Client: The target is ribosomal silencing factor RsfS from Mesoaciditogaceae.

Target sequence: MSTLRKICDEILKEEDPNLVLLKMKGLSYLTDYFVIVTANSNVNMRSIRDRILEILKAANHHVIFYDKGDDHDWMIIDAGEMVIHIFTKQAREFYDIESLWSDTDRLDPKEV

Starting antibody Fv: VH: EVQLQQSGTVLARPGASVKMSCEASGYKGISLVMHWVKQRPGQGLEWIGAINRKKGITSYIQKFKGKAKLTAVTSTTSVYMELSSLTNEDSAVYYCTLMSIILDIFYWGQGTLVTVSA VL: EIVLTQSPVTLSVTPGDSVSLSCRASRDISPFLHWFQQTSHESPRLLIKYRRNLHSGIPSRFSGSGSGTDFTLSINSVETEDFGMYFCQQVRNILVTFGGGTKLEIK

This is the structural model for those sequences.
């Protein structure tokens, strides 16, 4: 099971994560995948972040940077080949980042 | 290459309203958040607010709520800012800027000079 | 609202000097801090993104450091084209703010 699949499976344990997985088409050195999830509170955001970080650590997967602390409406984890975005609902609606790839294939999290 | 073209200099009287535009070229079919920034002569940069061009959702800093109104036309890349109840304090250069903290995109328009005088 | 406080307000130097400009945030914003340069009659130009990452095309004499609430822009060996205004910007949340700026001027 890929590290990406393990992360998606962990996120899907949330009550209403609105998980979206985007393939970046491999055209940029920035990243290959976006993982986008909605958290219901700042505490929930930190919990999701920490669980994802543990999965990456267990897989010996390098983390370039991640948001520390609290009081975020948007956290990221940059793991190189994937970037995980954790939003509050309000911030997710405002930034609407998944619509930037409306013609990009949206991946099924259970098939990666 | 992305370019942000802003509308031209505006001369206005106190109490009037002005509407200025910002149009992105070289960047098509993508919904991005357009930000607006005010700069008075010799002063720093003030963020006014931003609009999601596709959904029309806006956010303003408290100082500019009721002063500035951002709108977008979904069929174009143009965003508009209207400033109402103008005073001398509104005399400034107004920049639009296209920022995507995810796509590493940072572009600024050339600015629109607004001069409010009696 | 997150407040950014820049210091000094004005810094007078001669070409060749090395300088550091400070930006302090009212709360933790790491890594969501950017640095911009503005010379006369031009729109601001991005120098440093995410507190320390040099933007494409920016000379290596510019560097950024810091975390949490305290951030620094450094210019190693100031050149004549570097004189102008420098602003920090936070993008931690929807409400974006700028610092008041530091004017770098020739002595």
């Amino acid at each position: 099971m890929s590290t990406l699949r393990k992360i998606c499976d962990e996120i899907l344990k949330e009550e209403d994560p609105n998980l979206v997985l985007l393939k970046m088409k491999g055209l940029s050195y920035l990243t290959d995948y976006f993982v986008i999830v909605t958290a219901n509170s700042n505490v929930n955001m930190r919990s999701i972040r920490d669980r994802i970080l543990e999965i990456l650590k267990a897989a010996n997967h390098h983390v370039i940077f991640y948001d520390k602390g609290d009081d975020h409406d948007w956290m990221i984890i940059d793991a190189g080949e994937m970037v995980i975005h954790i939003f509050t609902k309000q911030a997710r609606e405002f930034y609407d980042i998944e619509s930037l790839w409306s013609d990009t294939d949206r991946l099924d999290p259970k098939e990666v | 290459e992305v370019q942000l073209q802003q509308s031209g200099t505006v001369l206005a009287r106190p109490g009037a309203s002005v509407k200025m535009s910002c149009e992105a070229s070289g960047y098509k079919g993508i919904s991005l958040v357009m930000h607006w920034v005010k700069q008075r002569p010799g002063q720093g940069l003030e963020w006014i607010g931003a609009i999601n061009r596709k959904k029309g959702i806006t956010s303003y800093i408290q100082k500019f709520k009721g002063k500035a109104k951002l709108t977008a036309v979904t069929s174009t890349t143009s965003v508009y800012m209207e400033l109402s109840s103008l005073t001398n304090e509104d005399s400034a250069v107004y920049y639009c800027t296209l920022m995507s903290i995810i796509l590493d995109i940072f572009y600024w328009g050339q600015g629109t000079l607004v001069t409010v005088s009696a | 609202e997150i407040v950014l406080t820049q210091s000094p307000v004005t810094l007078s130097v001669t070409p060749g000097d090395s300088v550091s400009l400070s930006c302090r945030a009212s709360r933790d914003i790491s890594p969501f801090l950017h640095w911009f340069q503005q010379t006369s009659h031009e729109s601001p130009r991005l120098l440093i993104k995410y507190r320390r990452n040099l933007h494409s095309g920016i000379p290596s004499r510019f560097s950024g450091s810091g975390s949490g609430t305290d951030f620094t822009l450094s210019i190693n060996s100031v050149e004549t084209e570097d004189f102008g205004m420098y602003f920090c910007q936070q993008v931690r949340n929807i409400l974006v703010t700028f610092g008041g700026g530091t004017k770098l001027e020739i002595k």

Consultant: Every verdict on binding here is computed from a predicted structure, and nothing is measured.

Client: Numbering each chain sequentially, what happens with heavy Leu32 to Lys and heavy Val33 to Thr?

Consultant: Computed binding goes down. Neither the starting design nor this variant settles convincingly on the target, so contacts cannot explain the drop. The starting design remains the template, the one each new variant is built on.

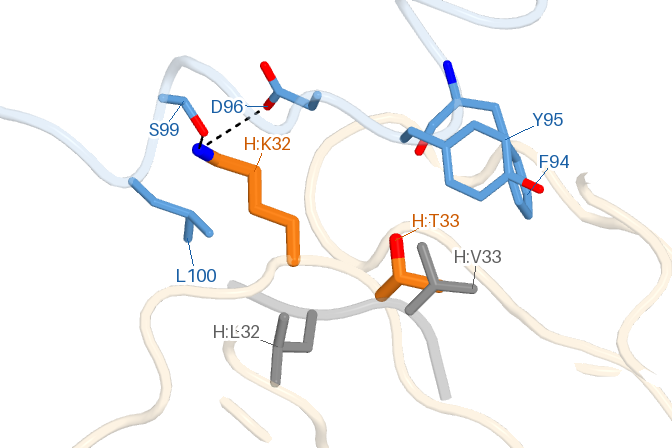
Heavy Leu32 to Lys and Val33 to Thr, old side chains gray and new ones orange, with target Phe94, Tyr95, Asp96, Ser99 and Leu100 in blue. Only one of the repeated predictions is pictured each time, with dashes for its possible hydrogen bonds; only those that persist from model to model count as bonds in the text.

Client: What about heavy Ile57 to Leu with light Asn93 to Asp?

Consultant: The pair is predicted to be harmless but brings no gain. Reshaping a hydrophobic side chain and adding a negative charge leave the placement uncertain, and the template stays.

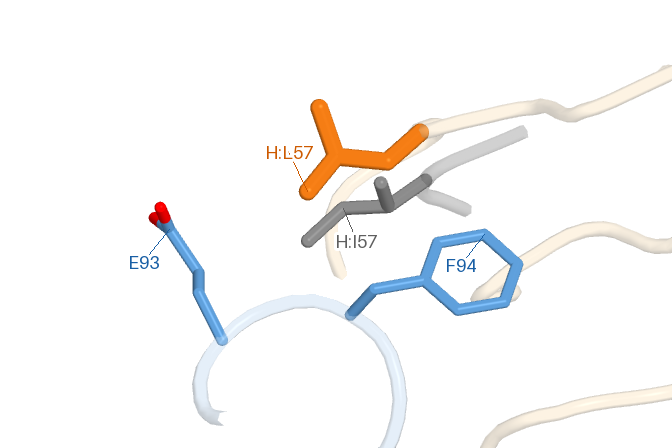
Heavy Ile57 to Leu, with target Glu93 and Phe94.

Client: And heavy Ser59 to Met with light Arg92 to Ile?

Consultant: This variant ranks about level with the template. Both positions become more hydrophobic, yet no dependable interface emerges, and neither edit is kept.

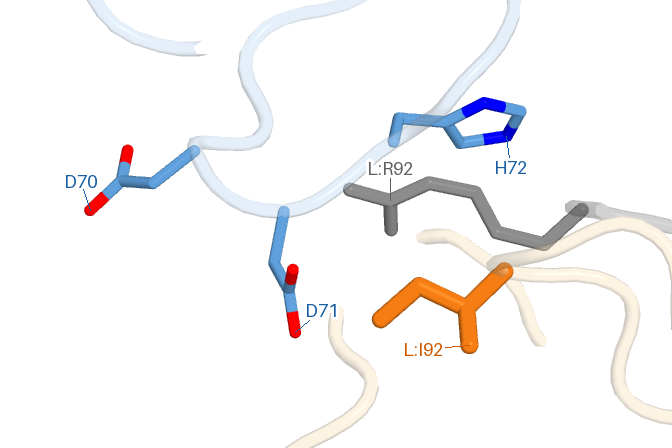
Light Arg92 to Ile, with target Asp70, Asp71 and His72.

Client: How do heavy Asn52 to Trp, light Pro31 to Asn and light Phe32 to Gln fare?

Consultant: They underperform in silico and are dropped. With no trustworthy arrangement before or after, the cause is unclear.

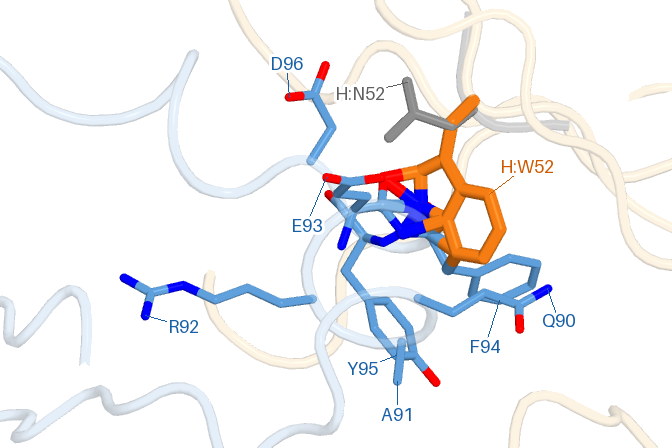
Heavy Asn52 to Trp, with the old binder overlaid on the new pose, beside target Gln90 through Asp96.

Client: What comes of heavy Gly29 to Tyr and light Phe32 to Leu?

Consultant: The variant ranks higher and becomes the template. A credible complex now appears, in which heavy Tyr29 in CDR-H1 grazes target Leu100, while light Leu32 in CDR-L1 has no consistent partner. Such sparse contact hardly explains the gain. Replacing a flexible glycine may steady the loop, but the two edits cannot be separated.

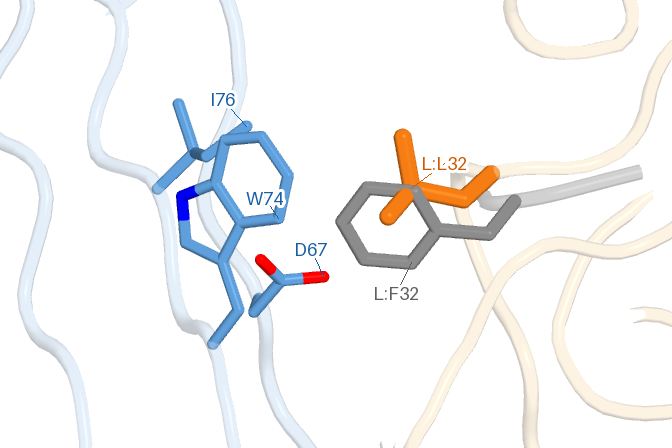
Light Phe32 to Leu, with target Asp67, Trp74 and Ile76.

Client: What about heavy Ser31 to Ile, heavy Lys54 to Arg and light Arg27 to Ala?

Consultant: Computed binding falls sharply, so the template stands. There, heavy Ser31 hydrogen-bonds to target Ser99, heavy Lys54 brushes target Asp96 and Ser99, and light Arg27 forms a salt bridge with target Asp71. The variant has no reliable placement. Alanine cannot keep that bridge, which may contribute, though no edit is tested alone.

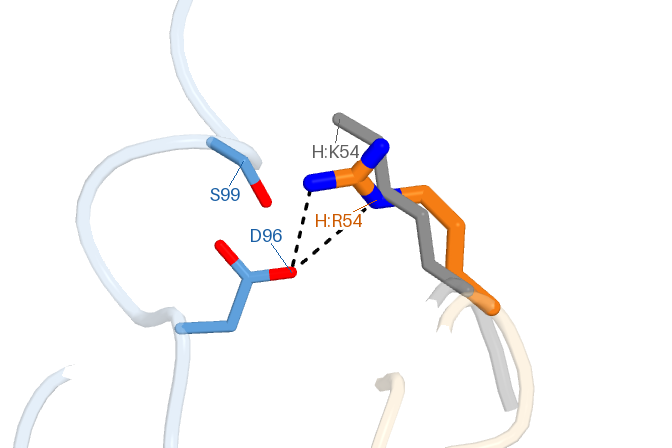
Heavy Lys54 to Arg, with target Asp96 and Ser99.

Client: And heavy Lys55 to Ala, heavy Ile57 to Phe and light Asn93 to Thr?

Consultant: These are predicted to destabilize the complex severely and are discarded. In the template's CDR-H2, heavy Lys55 pairs with target Asp96, and heavy Ile57 rests against target Glu93 and Phe94. Light Asn93 hydrogen-bonds to the backbone of target Asp71 and Asp73. The variant's position is uncertain, perhaps because a charge pair disappears or the larger ring fits poorly.

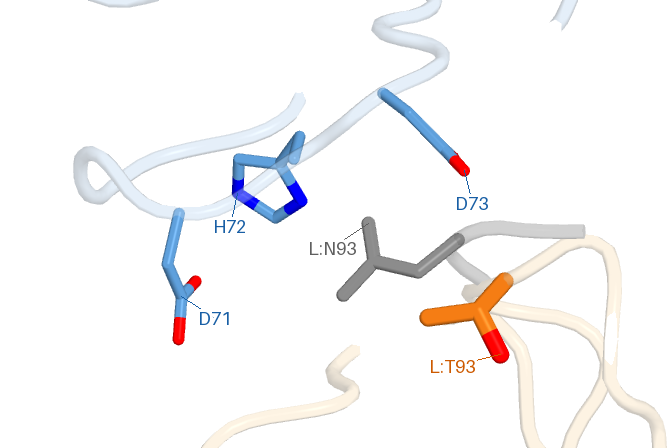
Light Asn93 to Thr, with target Asp71, His72 and Asp73.

Client: How does heavy Val33 to Gln do with light Ile94 to Thr?

Consultant: It ranks lower, leaving the template unchanged. Heavy Val33 lies against target Phe94 and Tyr95. Light Ile94 in CDR-L3 meets target Gln90, Ala91 and Phe94, while its backbone bonds to target Asp73 and Tyr95. The variant no longer docks convincingly, which suggests that polar replacements suit this aromatic patch poorly.

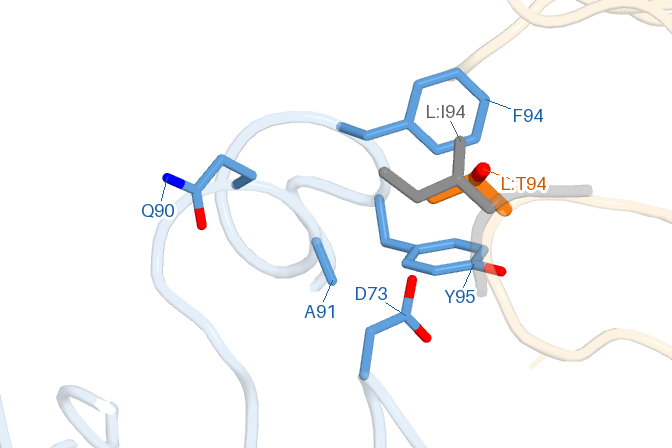
Light Ile94 to Thr, with target Asp73, Gln90, Ala91, Phe94 and Tyr95.

Client: What of heavy Tyr27 to Asn and heavy Asn52 to Leu?

Consultant: The pair is predicted to be very harmful and is not kept. Heavy Asn52 hydrogen-bonds to the backbone of target Phe94, which leucine's side chain cannot do. Heavy Tyr27 makes no lasting target contact but might support its loop. Either loss could explain why the variant lacks a clear binding mode.

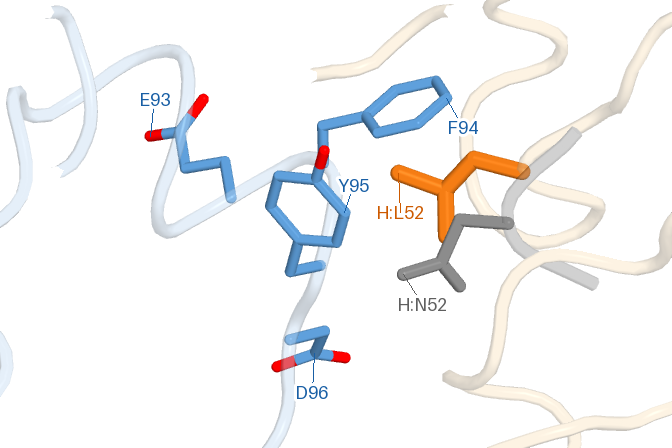
Heavy Asn52 to Leu, with target Glu93 through Asp96.

Client: And heavy Tyr29 to Met, heavy Ile102 to Ala and light Ile94 to Asn?

Consultant: This variant underperforms badly in silico, so the template holds. Heavy Tyr29 only skims target Leu100, but heavy Ile102 in CDR-H3 nestles against target Phe34, His85 and Ile97, and light Ile94 covers target Phe94. No dependable complex remains, plausibly because losing both isoleucines removes too much hydrophobic surface.

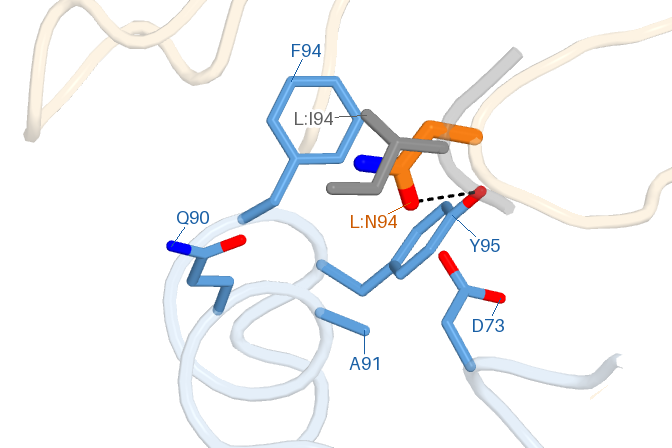
Light Ile94 to Asn, with target Asp73, Gln90, Ala91, Phe94 and Tyr95.

Client: What happens with heavy Lys55 to Arg, heavy Ser100 to Gln and light Leu32 to Tyr?

Consultant: Computed binding goes up substantially, and all three enter the template. Heavy Arg55 keeps the salt bridge to target Asp96 and also presses against it. The other two positions previously lacked stable partners. Now heavy Gln100 lightly touches target Ile97 and Leu100, and light Tyr32 both leans on and hydrogen-bonds to target Asp67, a bond that neither leucine nor the original phenylalanine side chain can offer.

Elsewhere, light Arg92 gains hydrogen bonds to the backbone of target Asp70 and Asp71, and light Ile94 shifts its packing from target Gln90 to Tyr95. Better pairing with acidic loops probably helps, but no single edit can claim the gain.

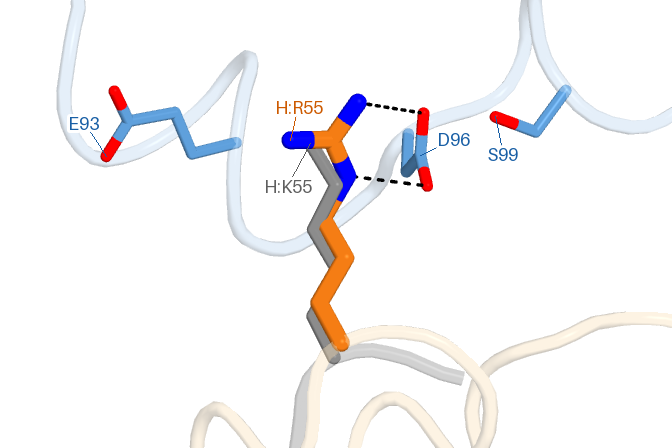
Heavy Lys55 to Arg, with target Glu93, Asp96 and Ser99.

Client: How about heavy Ser59 to Thr with light Ile94 to Thr?

Consultant: They are predicted to destabilize the complex and are left out. Heavy Thr59 meets target Phe94 as serine does. Light Thr94 retains target Phe94 and Tyr95 but loses target Ala91 and the backbone bond to target Asp73. CDR-H3 contacts also rearrange, and light Arg92 stops resting on target His72. Every variant replacing light Ile94 so far ranks lower, suggesting that its hydrophobic bulk matters, although it never changes alone.

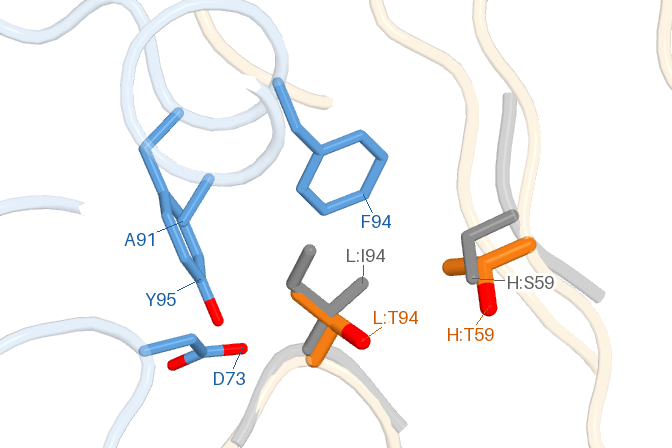
Light Ile94 to Thr and heavy Ser59 to Thr, with target Asp73, Ala91, Phe94 and Tyr95.

Client: And heavy Val33 to Ile with heavy Lys54 to Arg?

Consultant: This variant outperforms the template in silico and replaces it. Heavy Ile33 reaches target Phe94 and Tyr95, whereas valine in the outgoing template reaches only the former. Heavy Arg54 turns a glancing contact into a salt bridge with target Asp96.

Nearby, heavy Ile30 gains contact with target Ser99, heavy Ser31 bonds to target Asp96's backbone, and heavy Ala50 replaces heavy Ser59 against target Phe94, while heavy Leu32 leaves target Leu100. Fuller packing and charge pairing may both contribute. Heavy Arg54 also appears in an earlier, much lower-ranked variant, so a poor combination need not condemn each member.

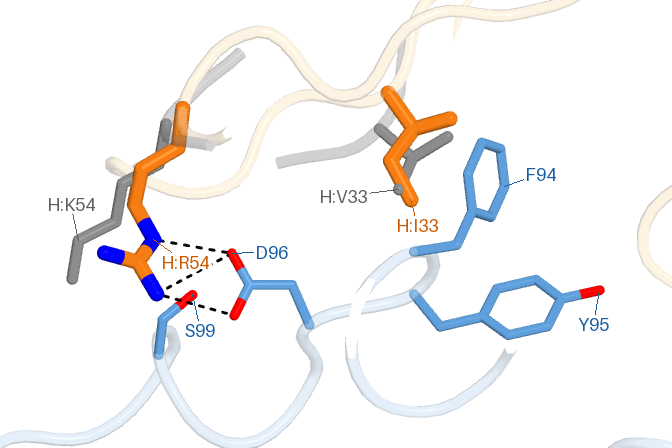
Heavy Val33 to Ile and Lys54 to Arg, with target Phe94, Tyr95, Asp96 and Ser99.

Client: What comes of light Arg92 to Tyr and light Asn93 to Gly?

Consultant: The variant ranks far lower and is set aside. Light Arg92 hydrogen-bonds to target His72 and the backbone of target Asp70 and Asp71, while light Asn93 bonds to the backbone of target Asp71 and Asp73. Without them the placement becomes unreliable, possibly because tyrosine lacks arginine's charge and multiple donors, while glycine loosens CDR-L3.

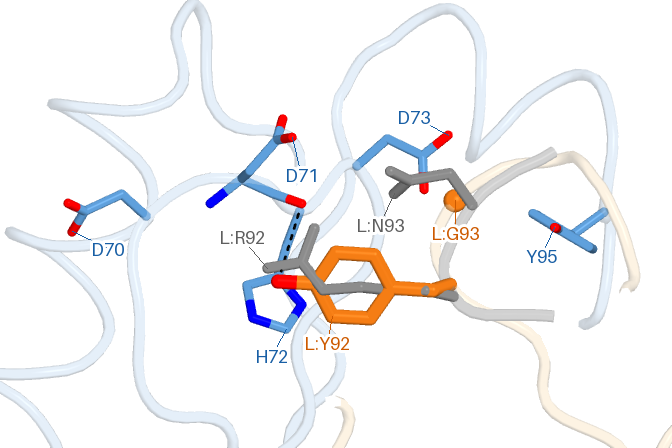
Light Arg92 to Tyr and Asn93 to Gly, with target Asp70 through Asp73 and Tyr95.

Client: What about heavy Ile30 to Lys, heavy Ser31 to Ala and light Asn93 to Asp?

Consultant: Computed binding is essentially unchanged, and so the template stays. Heavy Lys30 has less contact with target Ser99 than isoleucine does. Heavy Ala31 trades serine's hydrogen bond for packing against target Asp96, Ser99 and Leu100. Light Asp93 loses asparagine's bonds and puts a like charge beside target Asp73. New hydrogen bonds, from heavy Asn52 to target Asp96 and heavy Arg54 to target Ser99, may compensate.

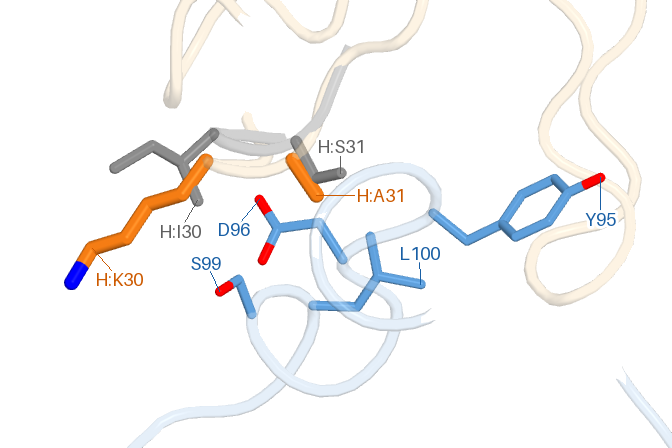
Heavy Ile30 to Lys and Ser31 to Ala, with target Tyr95, Asp96, Ser99 and Leu100.

Client: And heavy Ser31 to Ala, heavy Ser59 to Ala and light Asn93 to Asp?

Consultant: Together they are predicted to be harmless, without displacing the template. Heavy Ala31 loses steady contact, light Asp93 again sits near target Asp73's negative charge, and light Ile94 loses its backbone bond to that residue. Perhaps offsetting this, heavy Ala59 sits more snugly on target Phe94 than serine does, heavy Asn52 bonds to target Asp96, and heavy Arg54 meets target Ser99.

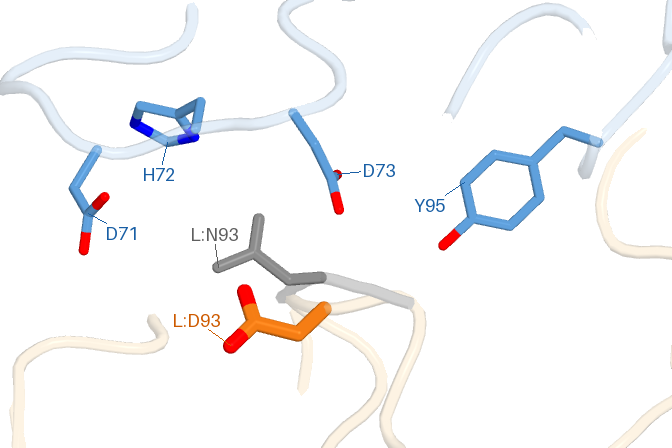
Light Asn93 to Asp, with target Asp71, His72, Asp73 and Tyr95.

Client: Which design ranks highest overall?

Consultant: The current template, whose predicted binding is far above the start's and whose interface is modelled with confidence. It carries heavy Gly29 to Tyr, Val33 to Ile, Lys54 to Arg, Lys55 to Arg and Ser100 to Gln, plus light Phe32 to Tyr by way of Leu.

Final sequence: VH: EVQLQQSGTVLARPGASVKMSCEASGYKYISLIMHWVKQRPGQGLEWIGAINRRRGITSYIQKFKGKAKLTAVTSTTSVYMELSSLTNEDSAVYYCTLMQIILDIFYWGQGTLVTVSA VL: EIVLTQSPVTLSVTPGDSVSLSCRASRDISPYLHWFQQTSHESPRLLIKYRRNLHSGIPSRFSGSGSGTDFTLSINSVETEDFGMYFCQQVRNILVTFGGGTKLEIK

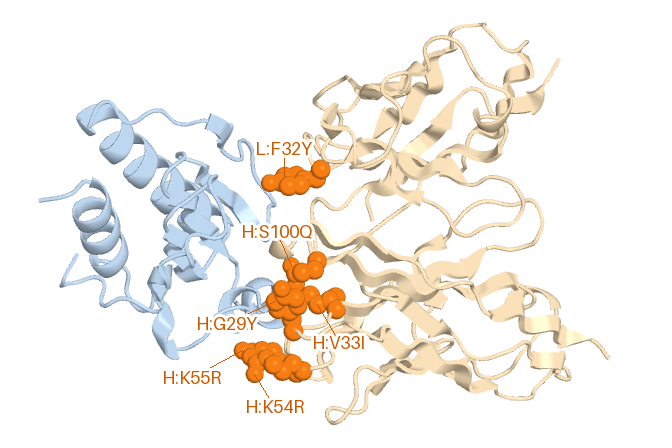
The whole final complex, target pale blue and binder pale orange, with side chains that differ from the start as orange spheres.

Client: So what does this target want from a binder?

Consultant: The predictions favor aliphatic side chains on its hydrophobic patches: heavy Ile33, heavy Ile57 and light Ile94 around target Phe94, and heavy Ile102 against target Phe34, Trp74, Ile97, Leu100 and Trp101.

At the acidic loops, they favor positive charges and hydrogen-bond donors: heavy Arg54 and Arg55 at target Asp96, light Arg27 at target Asp71, light Arg92 along target Asp70 through His72, and light Tyr32 at target Asp67. Heavy Asn52 supplies a small polar partner for target Phe94's backbone.

Heavy positions 30, 31 and 59 and light position 93 tolerate some changes. Because edits always come in groups, individual preferences remain inferences, but the predictions argue against shrinking the central isoleucines, making them polar, or removing the positive charges that face the target's aspartates.